# Antibody Fv variants against a DUF4224 domain-containing protein

The target is a DUF4224 domain-containing protein: MSNETPGALTFQDLQQITGYQRRSDVEKALISQGVRMFRGRCGPWTTLVLINHAGGIRAPNTERYDSDIL

The starting Fv, numbered sequentially along each chain: VH: EVQLVQSGAEVKKPGESLKISCKGSGYTFTNHLIGWVRQMPGKGLEWMGDIDPNYDLKTYSEKFKVQVTISADKSISTAYLQWSSLKASDTAMYYCARGANARNLLNFRLLVYWGQGTLVTVSS VL: DIVMTQTPLSLSVTPGQPASISCRSSQSLVNINGITNLHWYLQKPGQSPQLLIYKVSNRASGVPDRFSGSGSGTDFTLKISRVEAEDVGVYYCSQSLFVPVTFGQGTKVEIK

Computed backbone of the complex, before any changes:
């Protein structure tokens, strides 16, 4: 799946990030992590902004989480 | 305080089965992966795989994929590592380790807290 | 699999002297947020590994400030400004960006 949306993470990108291969497993990992997703014909996809929102991050490279993150 | 308490040392013979445990406390068990790491005598650390206990999602290192089974029982906050038929080459120290908070998808496999280890000795 | 290569594999240090350990990854450990997923563990004799430094340079809770991490991309360094007796053990670098999670070979630090 080509990356046609800036900041978009394709299903293939999410397989690499999560280490899960099956569509349903990747979807479960996103749900478990609180990441909103879009379910496209080529699999689930999301954006970097949505990943950061789930992690409570205001901007890239300034990631700071409370003690529960560790 | 976060604690991972593993089951005690095991002395087994080749061909026997074994299931060792790792009980987590002091945190929400379903918010973190539990990973398993092998250390053979005098050797370094090898990641074997992990489990997301909330959804029973498992990942295995290809080396260990057919050799062990990883599981969890979230009702008792416990993860397991299991062999159906032990070999002498399975003699090692086995650690469980808790991942970083699952809300950080880009860092959730960072191993933060470690159990005390379970020594498994397999010999005739 | 991402290969993590440590040098040296063994280090003998006079108490109070500095120590430096290098770690090289076979590919970049920088994620899509620009965060580098390189970590350091210390395994003291007879103990479990413990997290020492995470994300290149952040000290874990309770880790003295004589430990510092640095580096970028594929090349990383752990420094101990003044080695103390309780610092002996095996130091491992590790990456958590790619599956499988991988470790360096370990660097054994001893007092001479």
């Amino acid at each position: 799946m080509s990356n046609e949306t800036p900041g978009a993470l394709t299903f293939q990108d999410l397989q690499q990030i999560t280490g899960y291969q099956r569509r349903s497993d990747v979807e479960k990992a996103l749900i478990s992590q609180g990441v909103r997703m879009f379910r496209g014909r080529c699999g689930p996809w999301t954006t970097l902004v949505l990943i950061n929102h789930a992690g409570g991050i205001r901007a890239p490279n300034t990631e700071r989480y409370d003690s529960d993150i560790l | 305080e976060v604690q991972l308490v593993q089951s005690g040392a095991e002395v087994k013979k080749p061909g026997e089965s074994l299931k060792i445990s790792c009980k987590g406390s002091g945190y929400t068990f379903t918010n973190h992966l539990i990973g398993w790491v092998r250390q053979m005598p005098g050797k370094g650390l090898e990641w074997m795989g992990d489990i997301d206990p909330n959804y029973d999602l498992k990942t295995y290192s290809e080396k260990f994929k057919v050799q062990v089974t990883i599981s969890a029982d979230k009702s008792i906050s416990t993860a397991y590592l299991q062999w159906s038929s032990l070999k002498a080459s399975d003699t090692a120290m086995y650690y469980c380790a808790r991942g970083a908070n699952a809300r950080n998808l880009l860092n959730f496999r960072l191993l933060v807290y470690w159990g005390q280890g379970t020594l498994v000795t397999v010999s005739s | 699999d991402i290969v993590m290569t440590q040098t040296p594999l063994s280090l003998s240090v006079t108490p109070g002297q500095p120590a430096s350990i290098s770690c090289r990854s076979s590919q970049s450990l920088v994620n899509i947020n620009g965060i580098t997923n390189l970590h350091w563990y210390l395994q003291k004799p007879g103990q479990s590994p413990q997290l020492l430094i995470y994300k290149v340079s952040n000290r874990a809770s309770g880790v003295p400030d004589r430990f510092s991490g640095s580096g970028s991309g594929t090349d990383f360094t752990l420094k101990i400004s003044r080695v103390e007796a309780e610092d002996v053990g095996v130091y491992y670098c590790s990456q958590s960006l790619f599956v499988p999670v991988t470790f360096g070979q370990g660097t054994k630090v001893e007092i001479k």

All structures and outcomes here are computed predictions, untested by experiment.

## Trial 1

Q: Are heavy T59L and A102L a help, a hindrance, or neither for binding?

A: A predicted help. Heavy T59 only grazes target G19 and Y20, whereas leucine packs against both, plausibly covering this loop better. Heavy L102 trades alanine's backbone hydrogen bond to target Q33 for packing, and heavy R109 gains a hydrogen bond to target Y20. Either edit could be responsible. Both enter the template, the best design so far, on which each trial builds.

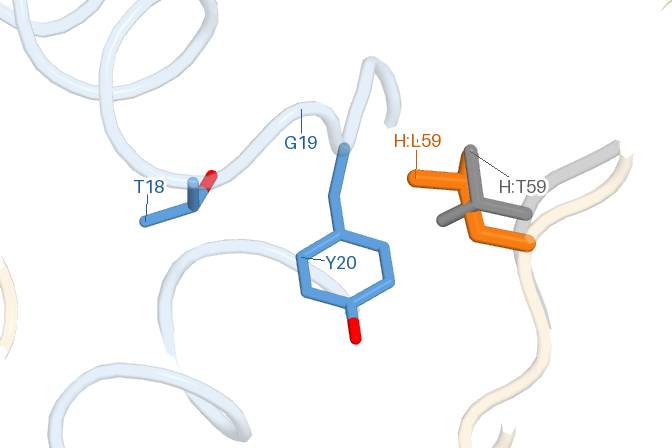
Heavy T59L beside target T18, G19 and Y20, with the old side chain gray, the new one orange and target residues blue. Only one of the repeated predictions is pictured each time, with dashes for its possible hydrogen bonds; a bond that most other predictions lack is treated as absent in the text.

## Trial 2

Q: Is complex formation favored or disfavored by heavy L105I and N107S?

A: Neither; predicted formation is about the same. Heavy I105 keeps leucine's contacts with target Q33 and I51 and exchanges I17 for V35, suggesting that this largely nonpolar patch accepts either isomer. Heavy 107 makes no lasting contact either way. The template stays.

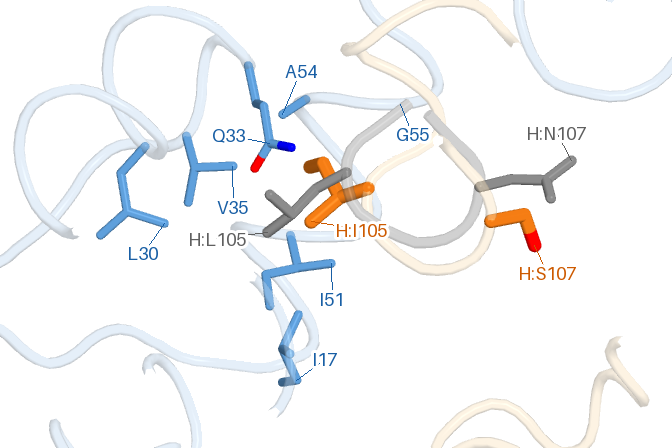
Heavy L105I and N107S with target I17, Q33, V35 and I51.

## Trial 3

Q: Do heavy L57V and L59D bring stronger binding than the template's?

A: No, predicted binding weakens greatly. Heavy L57 lies against target Y20, D25, K28 and A29, and heavy L59 against target G19 and Y20. The variant cannot be placed reliably, but shortening one leucine and replacing the other with a charge may undo the packing around target Y20. Neither edit is kept.

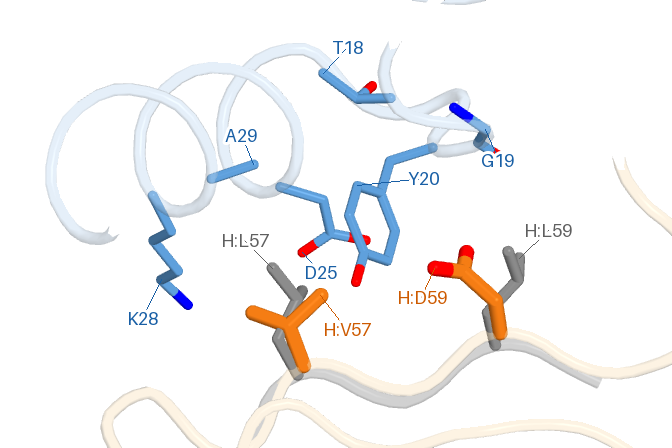
Heavy L57V and L59D, laid onto the template's pose, near target G19, Y20, D25 and K28.

## Trial 4

Q: What is your verdict on heavy L57N and L105W with light K55N: help, hindrance, or neither?

A: A large hindrance, as modelled. Heavy N57 hydrogen-bonds to the target D25 backbone but loses target A29. Heavy W105 reaches more of the target than leucine does, including L14 and L30, yet heavy L59 and R109 lose target Y20, and heavy L106 loses target I51. The bulky ring may displace its neighbors, or asparagine may suit leucine's site poorly. Light 55 has no steady contact before or after. The template stands.

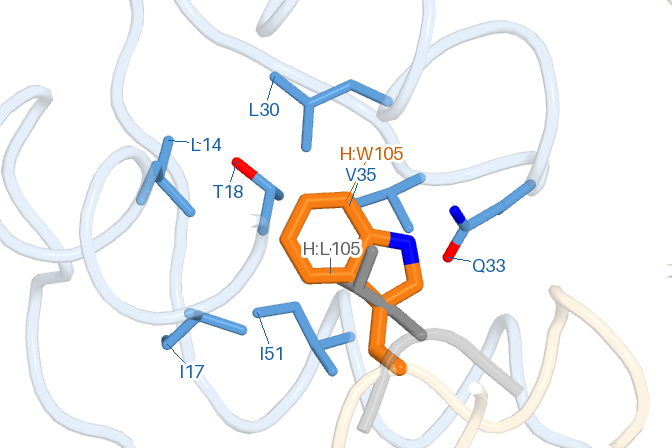
Heavy L105W among target L14, I17, L30, Q33 and I51.

## Trial 5

Q: Do heavy D52M and R103N with light N33H favor or disfavor complex formation?

A: The prediction strongly disfavors it. All three original residues hydrogen-bond to the target: heavy D52 to S32, heavy R103 to G55 through both backbones, and light N33 to N52. With no trustworthy pose for the variant, the contacts cannot say which edit matters. All are dropped.

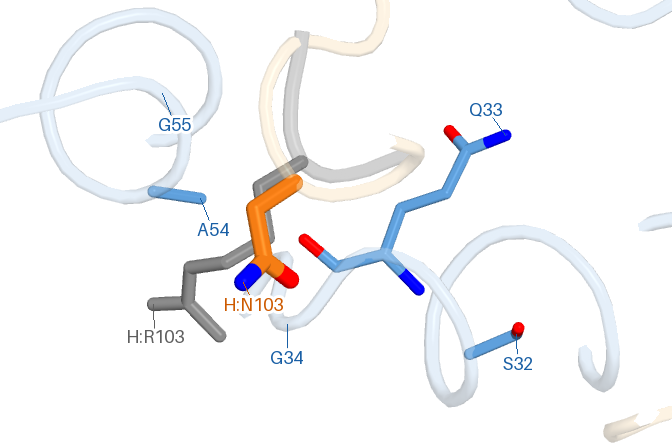
Heavy R103N, laid onto the template's pose, near target Q33, A54 and G55.

## Trial 6

Q: Does stronger binding result from heavy D52W, L106Q and R109T?

A: No, expected binding is far weaker, and the pose is uncertain. Tryptophan adds bulk where heavy D52 bonds to target S32. Glutamine puts a polar group where heavy L106 meets target I17 and I51. Threonine is probably too short to reproduce heavy R109's hydrogen bonds to target Y20 and the T18 backbone. Any of these could hurt, and the template remains.

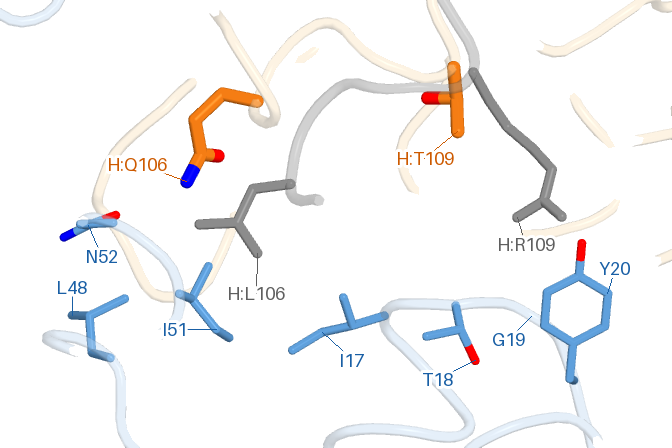
Heavy L106Q and R109T, laid onto the template's pose, near target I17, T18, Y20 and I51.

## Trial 7

Q: Would you call heavy Y55D and L105I with light N33F a help, a hindrance, or neither?

A: A large predicted hindrance. Heavy Y55 covers target K28, I31 and S32, while aspartate hardly reaches that surface. Light F33 packs against target L48 and I51 but gives up the hydrogen bond to N52. Heavy I105 retains target I17 and Q33 and is tolerated in trial 2, so suspicion falls on the other two edits. None is kept.

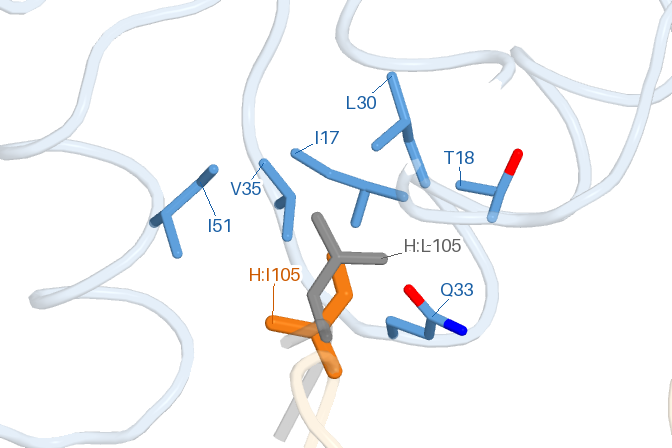
Heavy L105I among target I17, Q33 and I51.

## Trial 8

Q: Is complex formation favored or disfavored by heavy Y55N and L59T with light I32P?

A: Neither, by prediction. Heavy N55 retains only target K28, heavy T59 loosens from target G19 and Y20, and heavy D52 and R109 lose their bonds to target S32 and Y20, respectively. Light P32 preserves isoleucine's packing against target L9 and L48. The contacts do not explain why the losses cost so little. The template is unchanged.

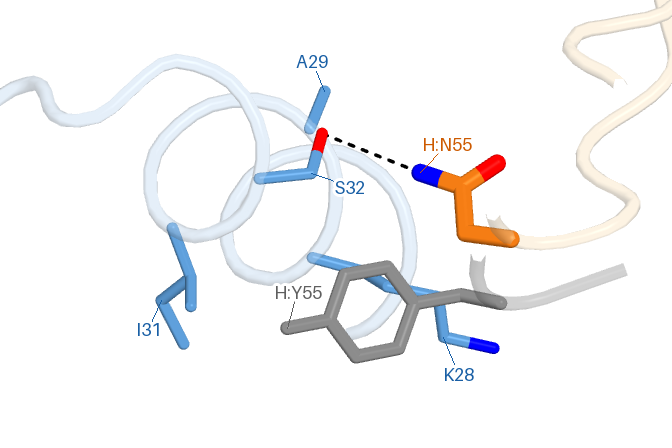
Heavy Y55N beside target K28, I31 and S32.

## Trial 9

Q: Do heavy L102A and light Y54I bring stronger binding than the template's?

A: Yes, stronger binding is predicted. Heavy A102 only brushes target S32 and Q33, giving up leucine's packing, but the backbones of heavy R103 and N104 now hydrogen-bond to target Q33. A smaller side chain may let the loop settle closer. Light 54, in the framework, has no steady contact in either form, though an indirect effect is possible. Both edits join the template.

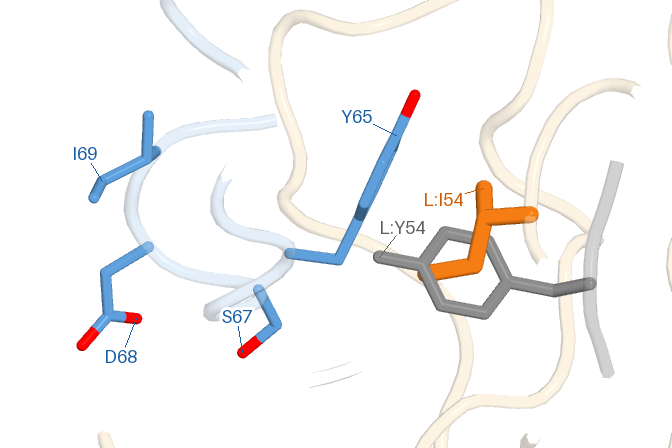
Light Y54I with target Y65, D68 and I69.

## Trial 10

Q: Your verdict on heavy Y55K and R98S: help, hindrance, or neither?

A: A hindrance, as computed. Heavy K55 keeps target I31 and S32 but loses K28, perhaps through repulsion between lysines. Heavy 98 goes from no stable contact to grazing target L70. The pose shifts, and heavy N104 loses its backbone bond to target Q33. Both edits are discarded.

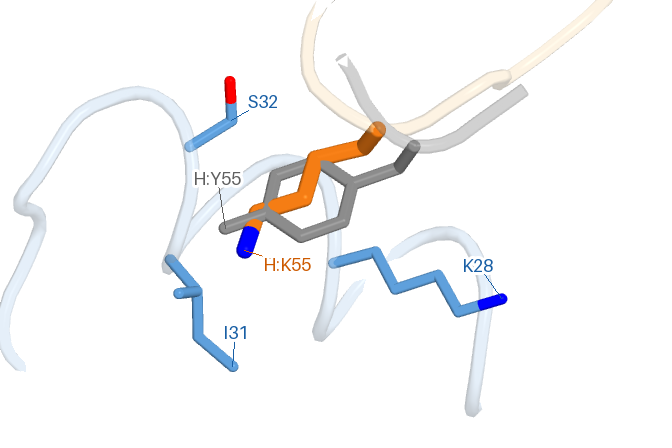
Heavy Y55K beside target K28, I31 and S32.

## Trial 11

Q: Is complex formation favored or disfavored by heavy Y55N and N101P with light I54Y?

A: Favored, in the prediction. Heavy N55 gives up target I31 but hydrogen-bonds to target S32, which heavy D52 releases. Heavy P101 loses asparagine's contact with target D68, though it may stiffen the loop. In a shifted pose, the restored light Y54 packs against target Y65, and light L97 and F98 engage target Q16. The credit cannot be divided, and all three edits enter the template.

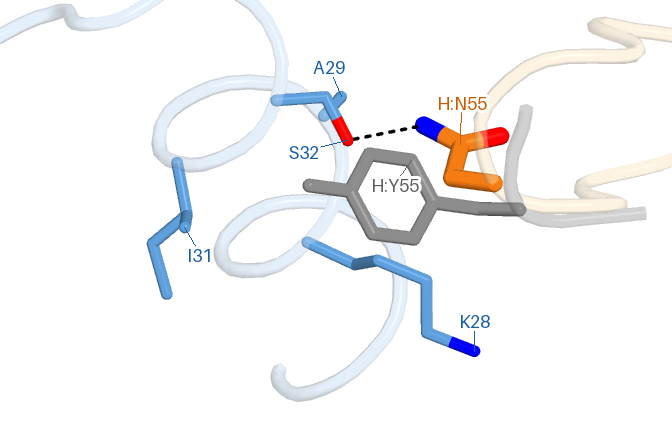
Heavy Y55N with target K28, A29, I31 and S32.

## Trial 12

Q: Do heavy A102L and R103W strengthen binding over the template?

A: No, modelled binding weakens. Heavy L102, like alanine, scarcely meets target Q33. Heavy W103 spreads over target G55, R58, A59 and P60 but loses the hydrogen bond to the G55 backbone, while heavy L106 loses target I51. The added packing apparently fails to offset the losses. The template stays.

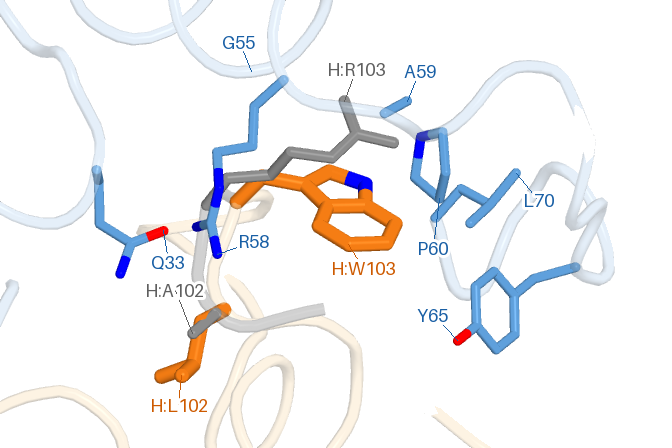
Heavy R103W and A102L near target Q33, G55, R58 and P60.

## Trial 13

Q: Are light Y54F and L97W a help, a hindrance, or neither?

A: Neither, really, as predicted. The pose shifts, and light 54 moves from target Y65 to D68 and I69. Light 97 exchanges a backbone bond to target Q16 for packing against I17. Hydrogen bonds around target S32 also rearrange, and the trades seem to cancel. Neither edit is adopted.

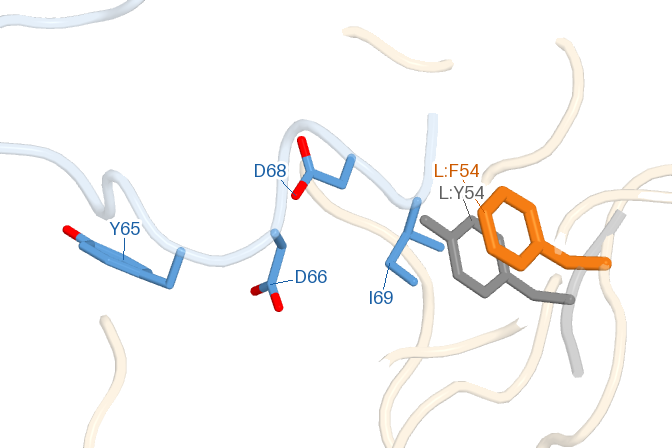
Light Y54F near target Y65, D68 and I69.

## Trial 14

Q: Do heavy R109S and light I32W favor or disfavor complex formation?

A: Formation is predicted to be heavily disfavored, and no reliable pose emerges. Serine probably cannot reach the target T18 backbone as heavy R109 does, and tryptophan may crowd the spot where light I32 meets target L9 and L48. The template holds.

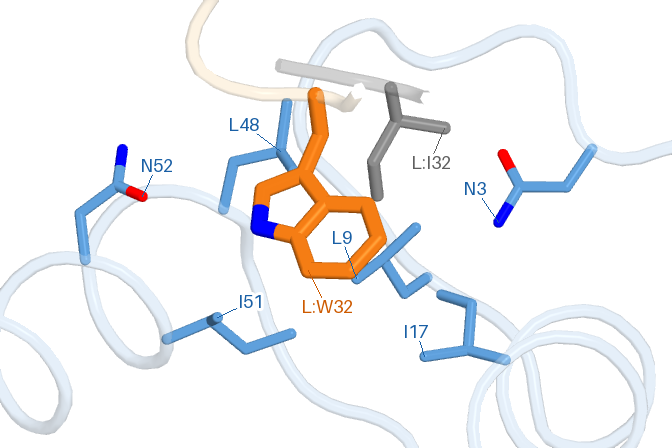
Light I32W with target L9, L48, I51 and N52.

## Trial 15

Q: Do heavy A102I and N107S with light N33L bring about stronger binding?

A: No, computed binding falls sharply. Heavy I102 packs more closely against target Q33 than alanine does, heavy 107 stays out of contact, and heavy N55 loses target S32. Light L33 swaps the hydrogen bond to target N52 for packing against L48. The similar swap in trial 7 suggests that this bond matters, though neither trial isolates it. Nothing carries forward.

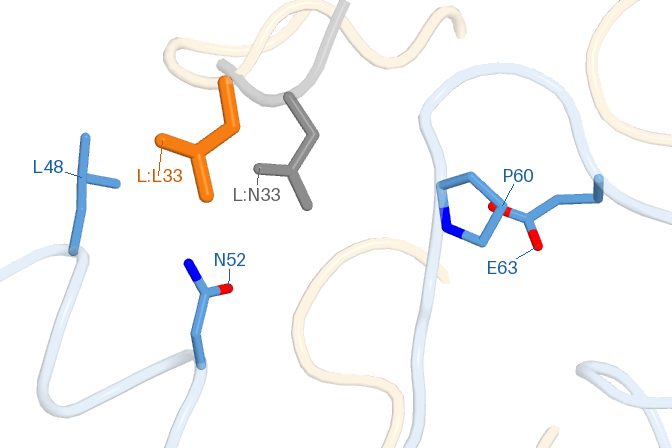
Light N33L beside target L48 and N52.

## Trial 16

Q: What is your verdict on heavy L57I and Y113N: help, hindrance, or neither?

A: Neither, as modelled. Heavy I57 keeps leucine's contacts with target Y20, D25, K28 and A29, so a nonpolar side chain of equal size seems sufficient. Heavy N113 loses only a glancing contact with target I69 and L70. The template remains.

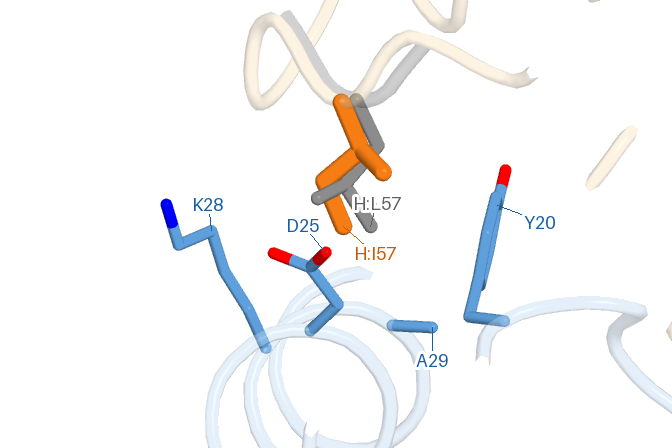
Heavy L57I among target Y20, D25, K28 and A29.

## Trial 17

Q: Is complex formation favored or disfavored by heavy R98S and L105I with light F98G?

A: Disfavored, by prediction. Heavy S98 loses arginine's hydrogen bond to the target I69 backbone, and light G98 has no ring to rest against target Q16. In the shifted pose, heavy I105 packs more firmly than leucine against target I17, T18, L30, Q33 and I51, apparently without compensating. The template is retained.

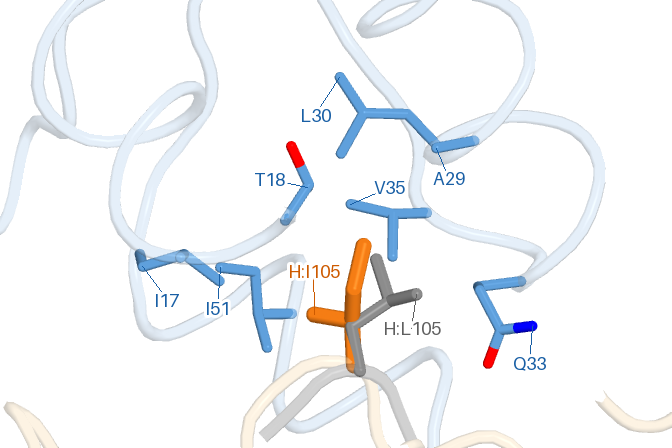
Heavy L105I among target I17, T18, L30, Q33 and I51.

## What this target wants

The best design comes from trial 11: VH: EVQLVQSGAEVKKPGESLKISCKGSGYTFTNHLIGWVRQMPGKGLEWMGDIDPNNDLKLYSEKFKVQVTISADKSISTAYLQWSSLKASDTAMYYCARGAPARNLLNFRLLVYWGQGTLVTVSS VL: DIVMTQTPLSLSVTPGQPASISCRSSQSLVNINGITNLHWYLQKPGQSPQLLIYKVSNRASGVPDRFSGSGSGTDFTLKISRVEAEDVGVYYCSQSLFVPVTFGQGTKVEIK

It differs from the start by heavy Y55N, T59L and N101P, and its predicted binding is far better, with a confidently modelled interface.

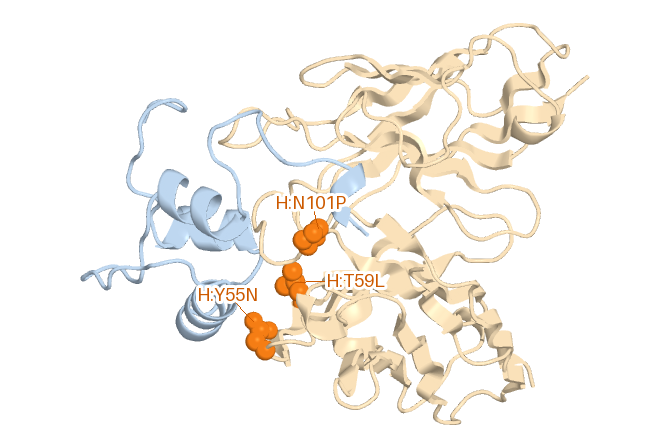
The final complex, with the target pale blue, the binder pale orange and side chains that differ from the start as orange spheres.

The predictions favor medium-sized nonpolar side chains around target Y20: leucine or isoleucine at heavy 57 and leucine at heavy 59, where threonine can be tolerated. The best design also sets heavy L106 against target I17 and I51, light I32 against target L9 and L48, and the rings of light Y54 and F98 against target Y65 and Q16, respectively.

Among polar contacts, they favor light N33 bonding to target N52, heavy N55 to target S32, and heavy R109 and R98 to the target backbone at T18 and I69. A small heavy A102 appears to suit the final loop, in which heavy R103 bonds to target Q33 and G55.

They argue against charges at heavy 55 or 59, polar residues at heavy 57 or 106, bulk at heavy 52, tryptophan at heavy 103, heavy 105 or light 32, and replacing light N33 or heavy R109. Because every trial combines edits, these preferences remain inferences.